# Replacements in an antibody Fv modelled against ferredoxin

An aspartate in a surface loop, reached by several antibody side chains at once, distinguishes this site on ferredoxin, a small electron-transfer protein. All structures and binding effects described here are computed, and none is an experimental finding.

Target sequence: MRVKFDRDTCVGMYQCVAEWDAFEKNLNDGKADLRGSEEEDEDVFVVEVPDGEEFDAKFAARVCPVDAIEVYDDDGEQVV

Starting Fv: VH: EVQLVQSGAEVKKPGASVKVSCEASGYTFTRSLMNWVRQATGQGPEWMGWMYPKNGVTGYAQKFQGRVTLTGDTSISTAYMELSSLRSEDTAVYYCARRPNFYSDGTSPGGVLWGRGTLVTVSS VL: DIVMTQSPSILSASVGDRVTITCRASQTIDNYLAWYQQKPAEAPKLLIYKASNLQSGVPSRFSGSGSGTEFTLTISSLQPDDFGIYYCQQRYTVPKNFGQGTKVEIK

Modelled complex:
């Protein structure tokens, strides 16, 4: 399971930070950071979801008010 | 191709309201932030706020808090900017500007498409 | 709010000149700076994003540099199509303020 985060779209409401501890506040620019992620494209970050964190990752994506977080299964299909 | 078509010029008196429309085509309207920017003659552009069409969530510049309302109608892919309690200093060209997410239409990360602008004149 | 200050306000130049415009932020914006060109009666056109990345379709004579609080836009050899007004914009935090503009005009 992979999470994609469009940091350019992020508007800093931090609802994702409340739901999954891989998201952290960055108070310097008012956006979230995704811990352990790699930048796949300009401002698009990807991380593999650790075993047992799948529910938290999905819920973090669902609560983002601007859909800045997407979740993909192991087959590459978008599930959030 | 991506297009933003704005409503025509408006002439208003002080104290009135104006509502500018921005009809989007060529991309998934509900999945991109819509920004609004204005520009008075001889001045730099001034960012007003954003709206996410899917759910109507907004963010406003503090200068416009309480006077600006940003909305959308997903059935006709149209965003609206309403500015109330107009004053002469609100005379400007008003632009909608689209912000892509995840490069979903192949645009670059900095790619912002602007409407042609709507002149709003406030005079007594 | 982050204040963006451009200099110079007006720049007179000839075709072929190297032109440099500066933009100063009142606090760090890392590299979240865009440059725009605006011609009369037109919307601003994006040239540079994230301080140094050239937007698709923009000529390579345009370049951007800087980070933190100090940024420059450079036109290596000014062309007739490059006369107009240039704006910087910070995209670091809301409100995403613009500079006051630099007019580039024929000397």
């Amino acid at each position: 399971m992979r999470v994609k985060f469009d940091r350019d779209t992020c508007v800093g409401m931090y609802q994702c930070v409340a739901e999954w501890d891989a998201f952290e506040k960055n108070l310097n620019d008012g956006k979230a950071d995704l811990r352990g992620s790699e930048e796949e494209d300009e401002d698009v970050f990807v991380v593999e979801v650790p075993d047992g964190e799948e529910f938290d990752a999905k819920f973090a994506a669902r609560v983002c008010p601007v859909d800045a977080i997407e979740v993909y299964d192991d087959d590459g299909e978008q599930v959030v | 191709e991506v297009q933003l078509v704005q409503s025509g010029a408006e002439v208003k008196k002080p104290g009135a309201s104006v509502k500018v429309s921005c009809e989007a085509s060529g991309y998934t309207f509900t999945r991109s932030l819509m920004n609004w920017v204005r520009q008075a003659t001889g001045q730099g552009p001034e960012w007003m706020g954003w709206m996410y069409p899917k759910n109507g969530v907004t963010g406003y510049a503090q200068k416009f808090q309480g006077r600006v309302t940003l909305t959308g109608d997903t059935s006709i892919s149209t965003a609206y900017m309403e500015l109330s309690s107009l004053r002469s200093e609100d005379t400007a060209v008003y632009y909608c500007a689209r912000r892509p997410n995840f490069y979903s239409d192949g645009t670059s990360p900095g790619g912002v498409l602007w409407g042609r602008g709507t002149l709003v004149t406030v005079s007594s | 709010d982050i204040v963006m200050t451009q200099s110079p306000s007006i720049l007179s130049a000839s075709v072929g000149d190297r032109v440099t415009i500066t933009c100063r932020a009142s606090q760090t914006i890392d590299n979240y700076l865009a440059w725009y060109q605006q011609k009369p009666a037109e919307a601003p056109k994006l040239l540079i994003y994230k301080a140094s990345n050239l937007q698709s379709g923009v000529p390579s004579r345009f370049s951007g540099s800087g980070s933190g609080t100090e940024f420059t836009l450079t036109i290596s050899s000014l062309q007739p199509d490059d006369f107009g007004i240039y704006y910087c914009q910070q995209r670091y935090t809301v409100p995403k303020n613009f500079g006051q503009g630099t007019k580039v005009e024929i000397k």

Numbering is sequential along each chain. Antibody residues are labelled heavy or light, and all others belong to the target. The aspartate is Asp67, which follows Pro65 and Val66. Each mutant is compared with the parent sequence, the best design up to that point.

## Heavy p.Tyr52Ser

In the model, heavy p.Tyr52Ser makes the Fv less sticky toward the target. The CDR-H2 tyrosine rests against Val66 and Asp67 and hydrogen-bonds to the latter. The mutant has no reliable placement, perhaps because serine's hydroxyl falls short without the ring. The parent sequence stays.

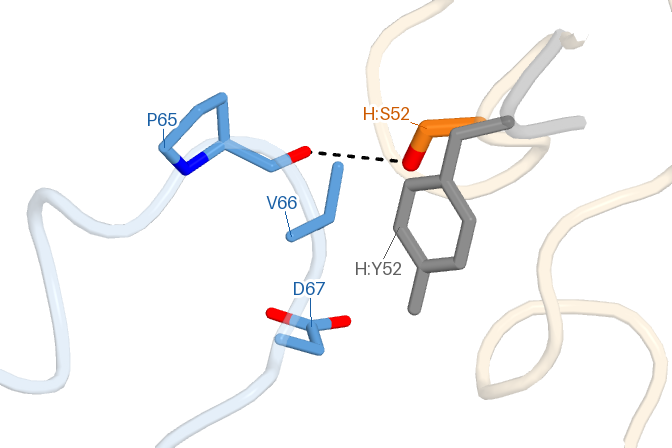
Heavy p.Tyr52Ser near target Pro65, Val66 and Asp67, with the old side chain gray, the new one orange and target residues blue. The close-ups each come from a single predicted structure, whose polar contacts are dashed; the description keeps to bonds found in a majority of the models.

## Heavy p.Leu33Phe

With heavy p.Leu33Phe, the complex is predicted to form less readily. The CDR-H1 leucine lies against Val66, whereas the mutant's position is uncertain. Phenylalanine is also hydrophobic, so its bulk or shape may be the difficulty. Leucine is kept.

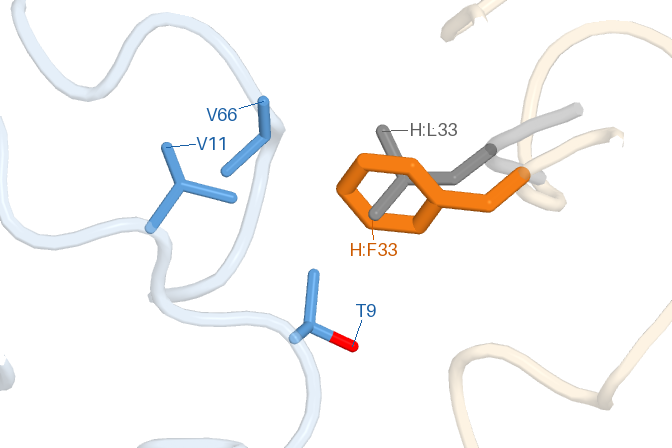
Heavy p.Leu33Phe near target Thr9, Val11 and Val66.

## Heavy p.Leu33Lys, p.Tyr52Phe and p.Val57Asn; light p.Tyr92Phe

The modelling suggests that these four replacements loosen binding. Heavy Leu33 and Val57, which cover Val66 and Pro65, become polar. Heavy Tyr52 and light Tyr92 (CDR-L3) lose hydroxyls suited to their hydrogen bonds, with Asp67 and the Asn28–Asp29 backbone respectively. No dependable pose emerges, the effects cannot be separated, and the set is dropped.

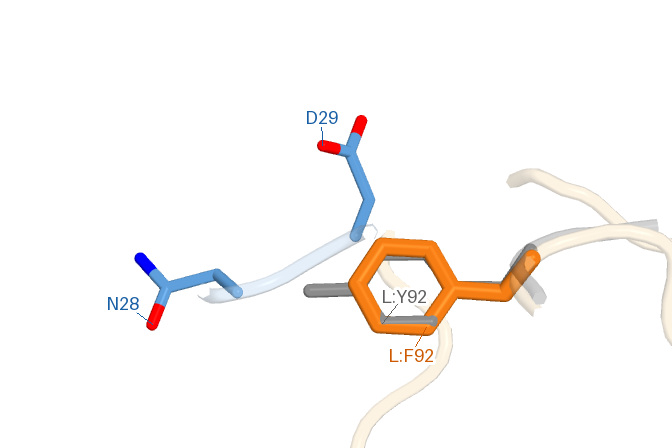
Light p.Tyr92Phe near target Asn28 and Asp29, with the mutant laid onto the parent's pose.

## Light p.Tyr32His

Light p.Tyr32His leaves the Fv about as sticky as before in the prediction. The CDR-L1 tyrosine hydrogen-bonds to Arg7, while histidine only grazes Asp43. Light Arg91 gains a salt bridge with Glu42, but light Lys50 loses its bridge with Asp43, and heavy Arg31 and Phe102 lose packing on Asp67 and Val44. These shifts may roughly cancel, and the parent sequence stands.

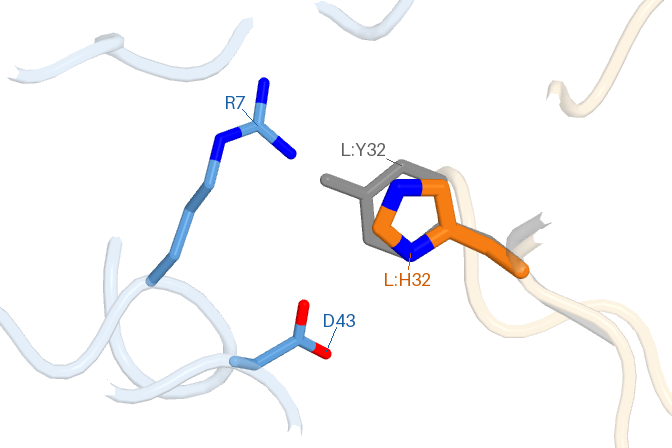
Light p.Tyr32His near target Arg7 and Asp43, with the parent laid onto the new pose.

## Heavy p.Phe102Asn

If the Fv carries heavy p.Phe102Asn, its complex is expected to form less readily. This CDR-H3 ring lies across Lys4, Phe5, Asp6, Val44 and Ala68 through Glu70, and its backbone hydrogen-bonds to Asp6. The mutant cannot be placed with confidence. Small, polar asparagine probably covers this broad patch poorly, and it is not adopted.

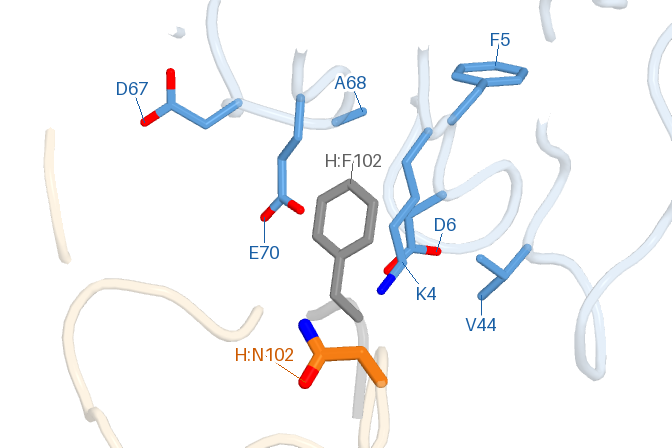
Heavy p.Phe102Asn among target Lys4, Phe5, Asp6, Val44, Asp67, Ala68 and Glu70.

## Light p.Tyr92Ser

The calculations indicate that light p.Tyr92Ser weakens binding. Tyrosine leans on Asn28 and Asp29 and bonds to their backbone, and serine may be too short to reach this loop. The new contacts are unresolved, and tyrosine remains.

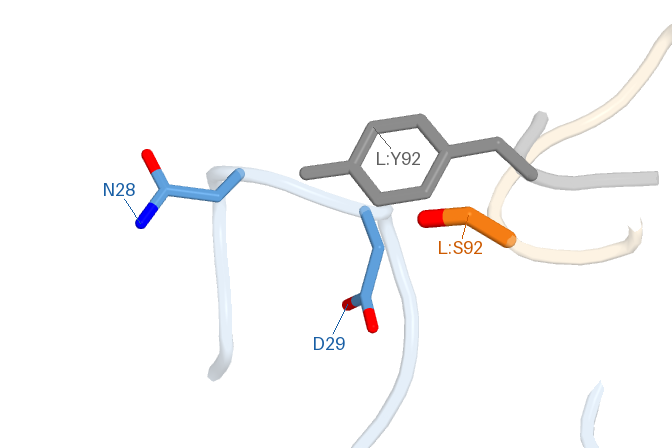
Light p.Tyr92Ser near target Asn28 and Asp29.

## Heavy p.Phe102Leu

Heavy p.Phe102Leu renders the modelled Fv less sticky. Leucine preserves hydrophobicity but lacks the flat face that spans Phe5, Val44 and their neighbours, and the mutant finds no clear pose. Together with the asparagine result, this suggests that size and shape matter here. Phenylalanine stays.

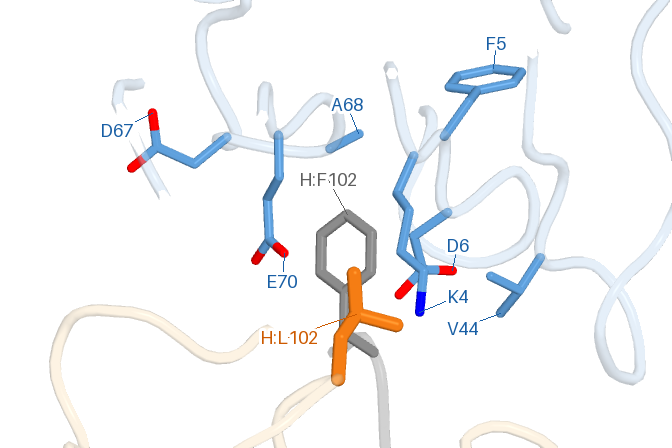
Heavy p.Phe102Leu among target Lys4, Phe5, Asp6, Val44, Asp67, Ala68 and Glu70.

## Heavy p.Leu33Gln, p.Tyr52Arg and p.Phe102Tyr; light p.Asn53Thr

With these replacements, the complex is predicted to form much less readily. Polar side chains supplant those covering Val66, the heavy Phe102 ring gains a hydroxyl, and light Asn53 (CDR-L2), which hydrogen-bonds to Glu42, is shortened. The pose is uncertain, and no single replacement can be blamed. None is kept.

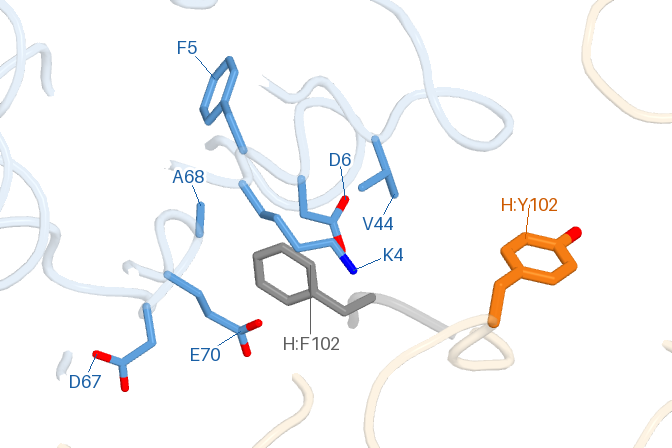
Heavy p.Phe102Tyr among target Lys4, Phe5, Asp6, Val44, Asp67, Ala68 and Glu70, with the mutant laid onto the parent's pose.

## Light p.Lys50Tyr

The modelling suggests that light p.Lys50Tyr greatly loosens binding. The CDR-L2 lysine contacts Asp43 and forms a salt bridge with it, whereas the mutant lacks a trustworthy placement. A neutral, bulky ring probably suits the acidic patch of Glu39, Glu42 and Asp43 poorly. Lysine is retained.

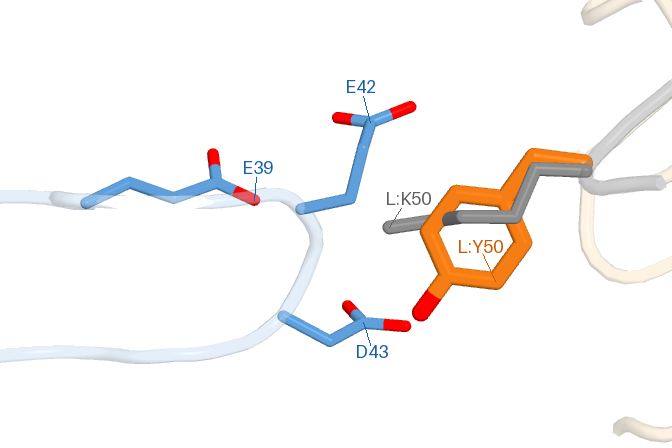
Light p.Lys50Tyr near target Glu39, Glu42 and Asp43, with the mutant laid onto the parent's pose.

## Heavy p.Thr58Ile and p.Pro100Leu; light p.Tyr49Trp and p.Tyr92Asp

In the model, this combination makes the Fv far less sticky. Heavy Thr58 (CDR-H2) and Pro100 (CDR-H3) have no lasting target contact, and framework light Tyr49 only brushes Glu42. Light p.Tyr92Asp exchanges a contacting ring for negative charge near Asp29. Repulsion and altered loop shape are both possible, but no firm pose distinguishes them. The set is discarded.

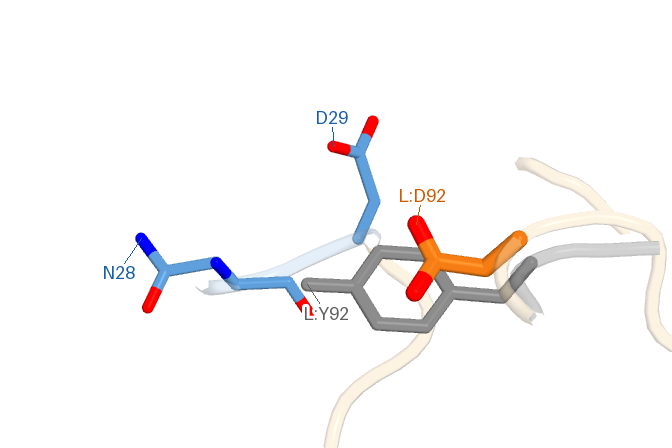
Light p.Tyr92Asp near target Asn28 and Asp29, with the mutant laid onto the parent's pose.

## Light p.Tyr92Glu

With light p.Tyr92Glu, the complex is expected to form much less readily. The ring that meets Asn28 and Asp29 is gone, and the mutant's orientation is unresolved. The penalty exceeds that of serine, which suggests repulsion between glutamate and Asp29. The parent sequence is unchanged.

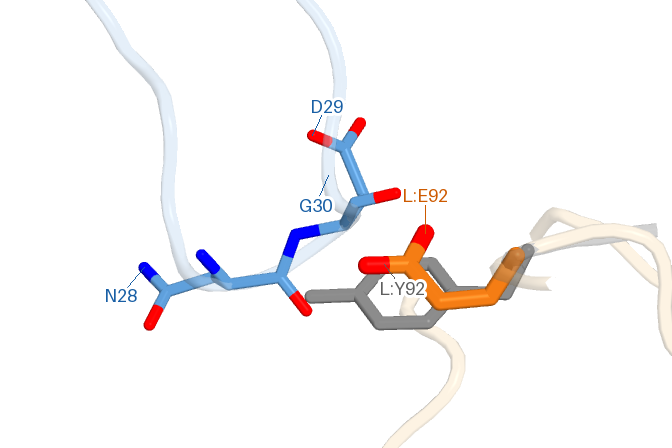
Light p.Tyr92Glu near target Asn28, Asp29 and Gly30.

## Heavy p.Arg31Leu, p.Arg99Leu and p.Pro109Ile; light p.Tyr92Gly

The calculations indicate that these replacements sharply weaken binding. Heavy Arg31 (CDR-H1) and Arg99 (CDR-H3) form salt bridges with Asp67 and Asp8, which leucine cannot do. Heavy Pro109 rests on Glu42, and glycine strips light position 92 of its side chain. Lost charge pairing plausibly contributes, although the mutant has no reliable pose and no cause is isolated. It is set aside.

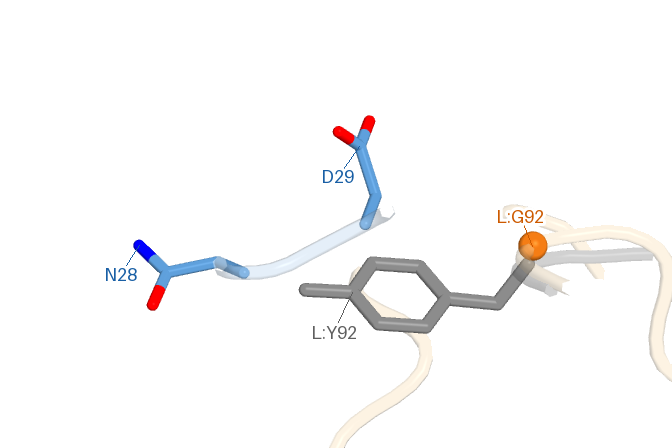
Light p.Tyr92Gly near target Asn28 and Asp29.

## Heavy p.Arg31Leu and p.Phe102Leu; light p.Tyr49Phe and p.Asn53Tyr

This combination renders the modelled Fv far less sticky. It removes the heavy Arg31 charge at Asp67 and the heavy Phe102 ring, and alters both light residues beside Glu42. The new contacts are uncertain. The loss exceeds that of heavy p.Phe102Leu alone, so the other replacements probably add to it. None is carried forward.

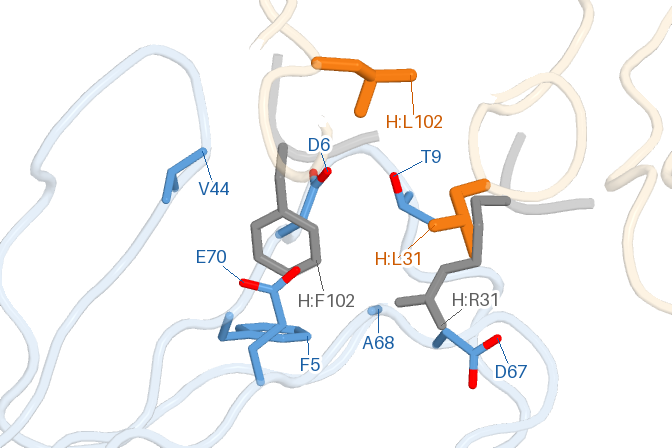
Heavy p.Phe102Leu and p.Arg31Leu near target Phe5, Asp6, Thr9, Val44, Asp67, Ala68 and Glu70.

## Heavy p.Asn101Lys

With heavy p.Asn101Lys, the complex is predicted to form more readily. The CDR-H3 asparagine only skims Asp6, Thr9 and Asp67. Lysine packs against Asp6 and Thr9 and hydrogen-bonds to the backbone of Val66 and Asp67, so its reach and charge appear to suit this acidic area.

Heavy Arg99 gains a salt bridge with Asp6, as does light Arg91 with Glu42. Heavy Arg31 loses packing on Asp67, and Glu42 loses its packing with heavy Pro109 and its hydrogen bond with light Asn53. This mutant becomes the parent sequence.

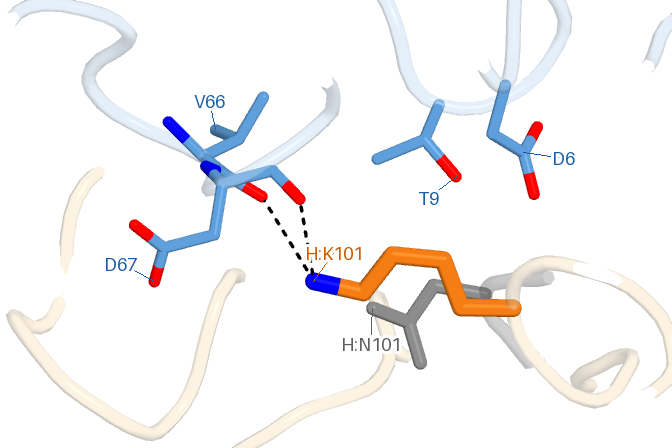
Heavy p.Asn101Lys near target Asp6, Thr9, Val66 and Asp67.

## Heavy p.Val57Leu and p.Ser104Asp; light p.Tyr32Arg and p.Tyr92Arg

The modelled complex suggests that these replacements greatly tighten binding. Heavy Leu57 (CDR-H2) packs against Pro65, which valine scarcely reaches in the current parent. Light Tyr32, now hydrogen-bonded to Glu39 and resting on Asp43, gives way to an arginine that forms a salt bridge with Glu39. Light Arg92 only brushes Asn28 and Asp29, where tyrosine packs on Asp29. Neither residue at heavy position 104 (CDR-H3) holds a target contact, and heavy Lys101 loses its bond to Val66.

Added positive charge and fuller packing may explain the gain, but no replacement earns individual credit. All four enter the parent sequence.

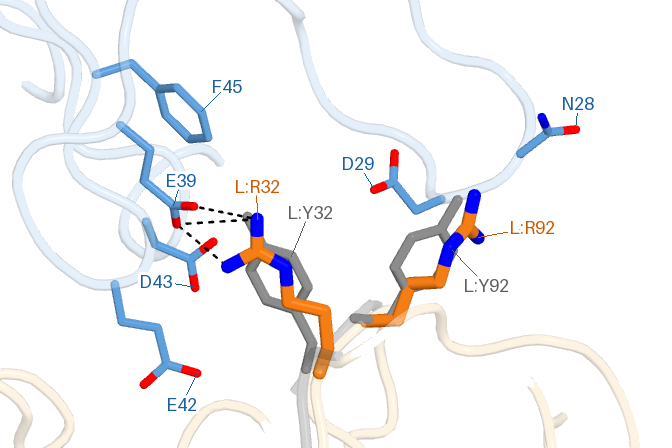
Light p.Tyr32Arg and p.Tyr92Arg near target Asn28, Asp29, Glu39, Glu42, Asp43 and Phe45.

## Heavy p.Pro100Ser, p.Lys101Arg and p.Tyr103Gly; light p.Arg92Tyr

In the model, this set makes the Fv far less sticky. Heavy Tyr103 (CDR-H3) covers Asp41 and Val44 and hydrogen-bonds to the Glu42 backbone, while glycine makes only glancing contact. Heavy Ser100 loses proline's faint touch on Asp6. Heavy Arg101 keeps the Asp67 backbone bond, shifts its packing from Asp6 to Asp67 and pairs with Glu70. Light Tyr92 again rests on Asp29.

Heavy Arg99 trades its Asp6 salt bridge for one with Glu42, light Arg32 gains one with Asp43, and heavy Leu33 leaves Val66. Lost packing and a more flexible CDR-H3 may outweigh the new charge pairs. The set is not adopted.

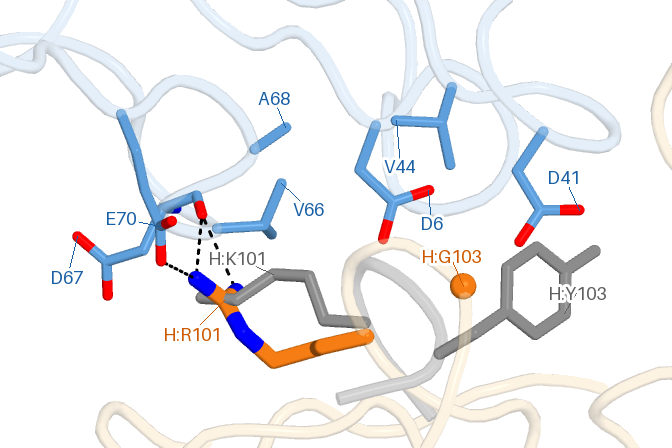
Heavy p.Lys101Arg and p.Tyr103Gly near target Asp6, Asp41, Val44, Val66, Asp67, Ala68 and Glu70.

## Light p.Pro95Gln

With light p.Pro95Gln, the complex is expected to form more readily. Neither side chain at this CDR-L3 position has a lasting target contact, so direct contacts do not explain the result. Light Arg32 gains a salt bridge with Asp43, possibly through an indirect loop adjustment. The replacement is kept.

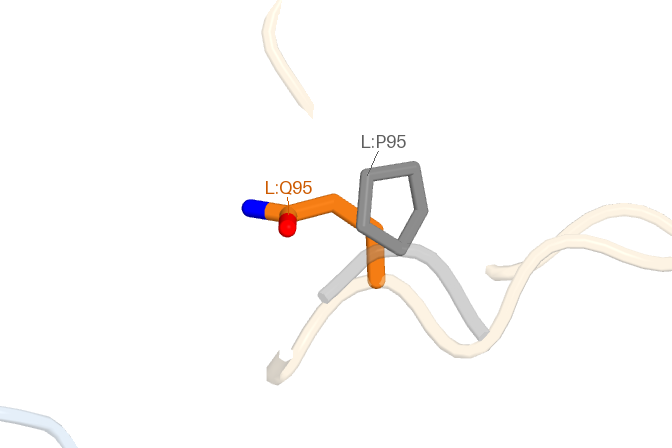
Light p.Pro95Gln, with no target residue close enough to be drawn.

## Resulting design

The best design carries heavy p.Val57Leu, p.Asn101Lys and p.Ser104Asp with light p.Tyr32Arg, p.Tyr92Arg and p.Pro95Gln. It is predicted to bind far more tightly than the starting Fv, with a confidently modelled interface.

Final Fv: VH: EVQLVQSGAEVKKPGASVKVSCEASGYTFTRSLMNWVRQATGQGPEWMGWMYPKNGLTGYAQKFQGRVTLTGDTSISTAYMELSSLRSEDTAVYYCARRPKFYDDGTSPGGVLWGRGTLVTVSS VL: DIVMTQSPSILSASVGDRVTITCRASQTIDNRLAWYQQKPAEAPKLLIYKASNLQSGVPSRFSGSGSGTEFTLTISSLQPDDFGIYYCQQRRTVQKNFGQGTKVEIK

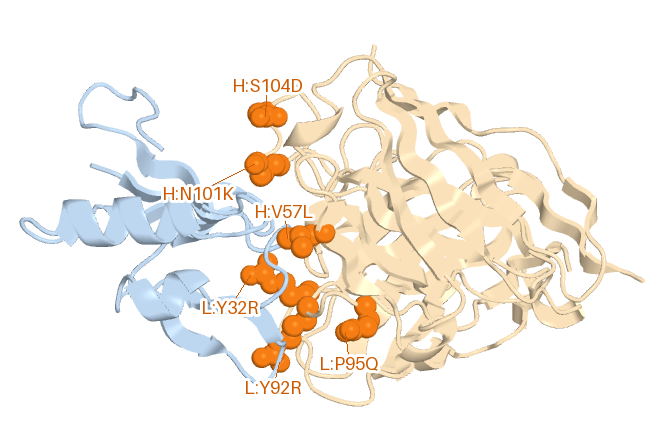
The whole final complex, with the target pale blue, the Fv pale orange and side chains that differ from the start as orange spheres.

## What the predictions favor

The predictions favor long, positively charged side chains facing this acidic surface. In the final model, light Arg32 pairs with Glu39 and Asp43, light Lys50 with Glu39, light Arg91 with Glu42, light Arg92 with Asp29 and light Lys96 with Asp8, despite nearby target Lys31. Heavy Arg31, Lys54 and Arg99 pair with Glu70, Asp67 and Asp6 respectively, and heavy Lys101 reaches the Asp67 backbone.

They also favor well-fitted packing: phenylalanine at heavy 102 across Phe5 and Val44, tyrosines at heavy 52 by Asp67 and heavy 103 by Asp41, and heavy Leu33, Trp50 and Leu57 over Val11, Pro65 and Val66.

They disfavor smaller side chains at heavy 52 and 102, phenylalanine at heavy 33, a neutral ring at light 50, and a short or, especially, acidic residue at light 92. Added salt bridges alone do not ensure tighter predicted binding when packing is given up.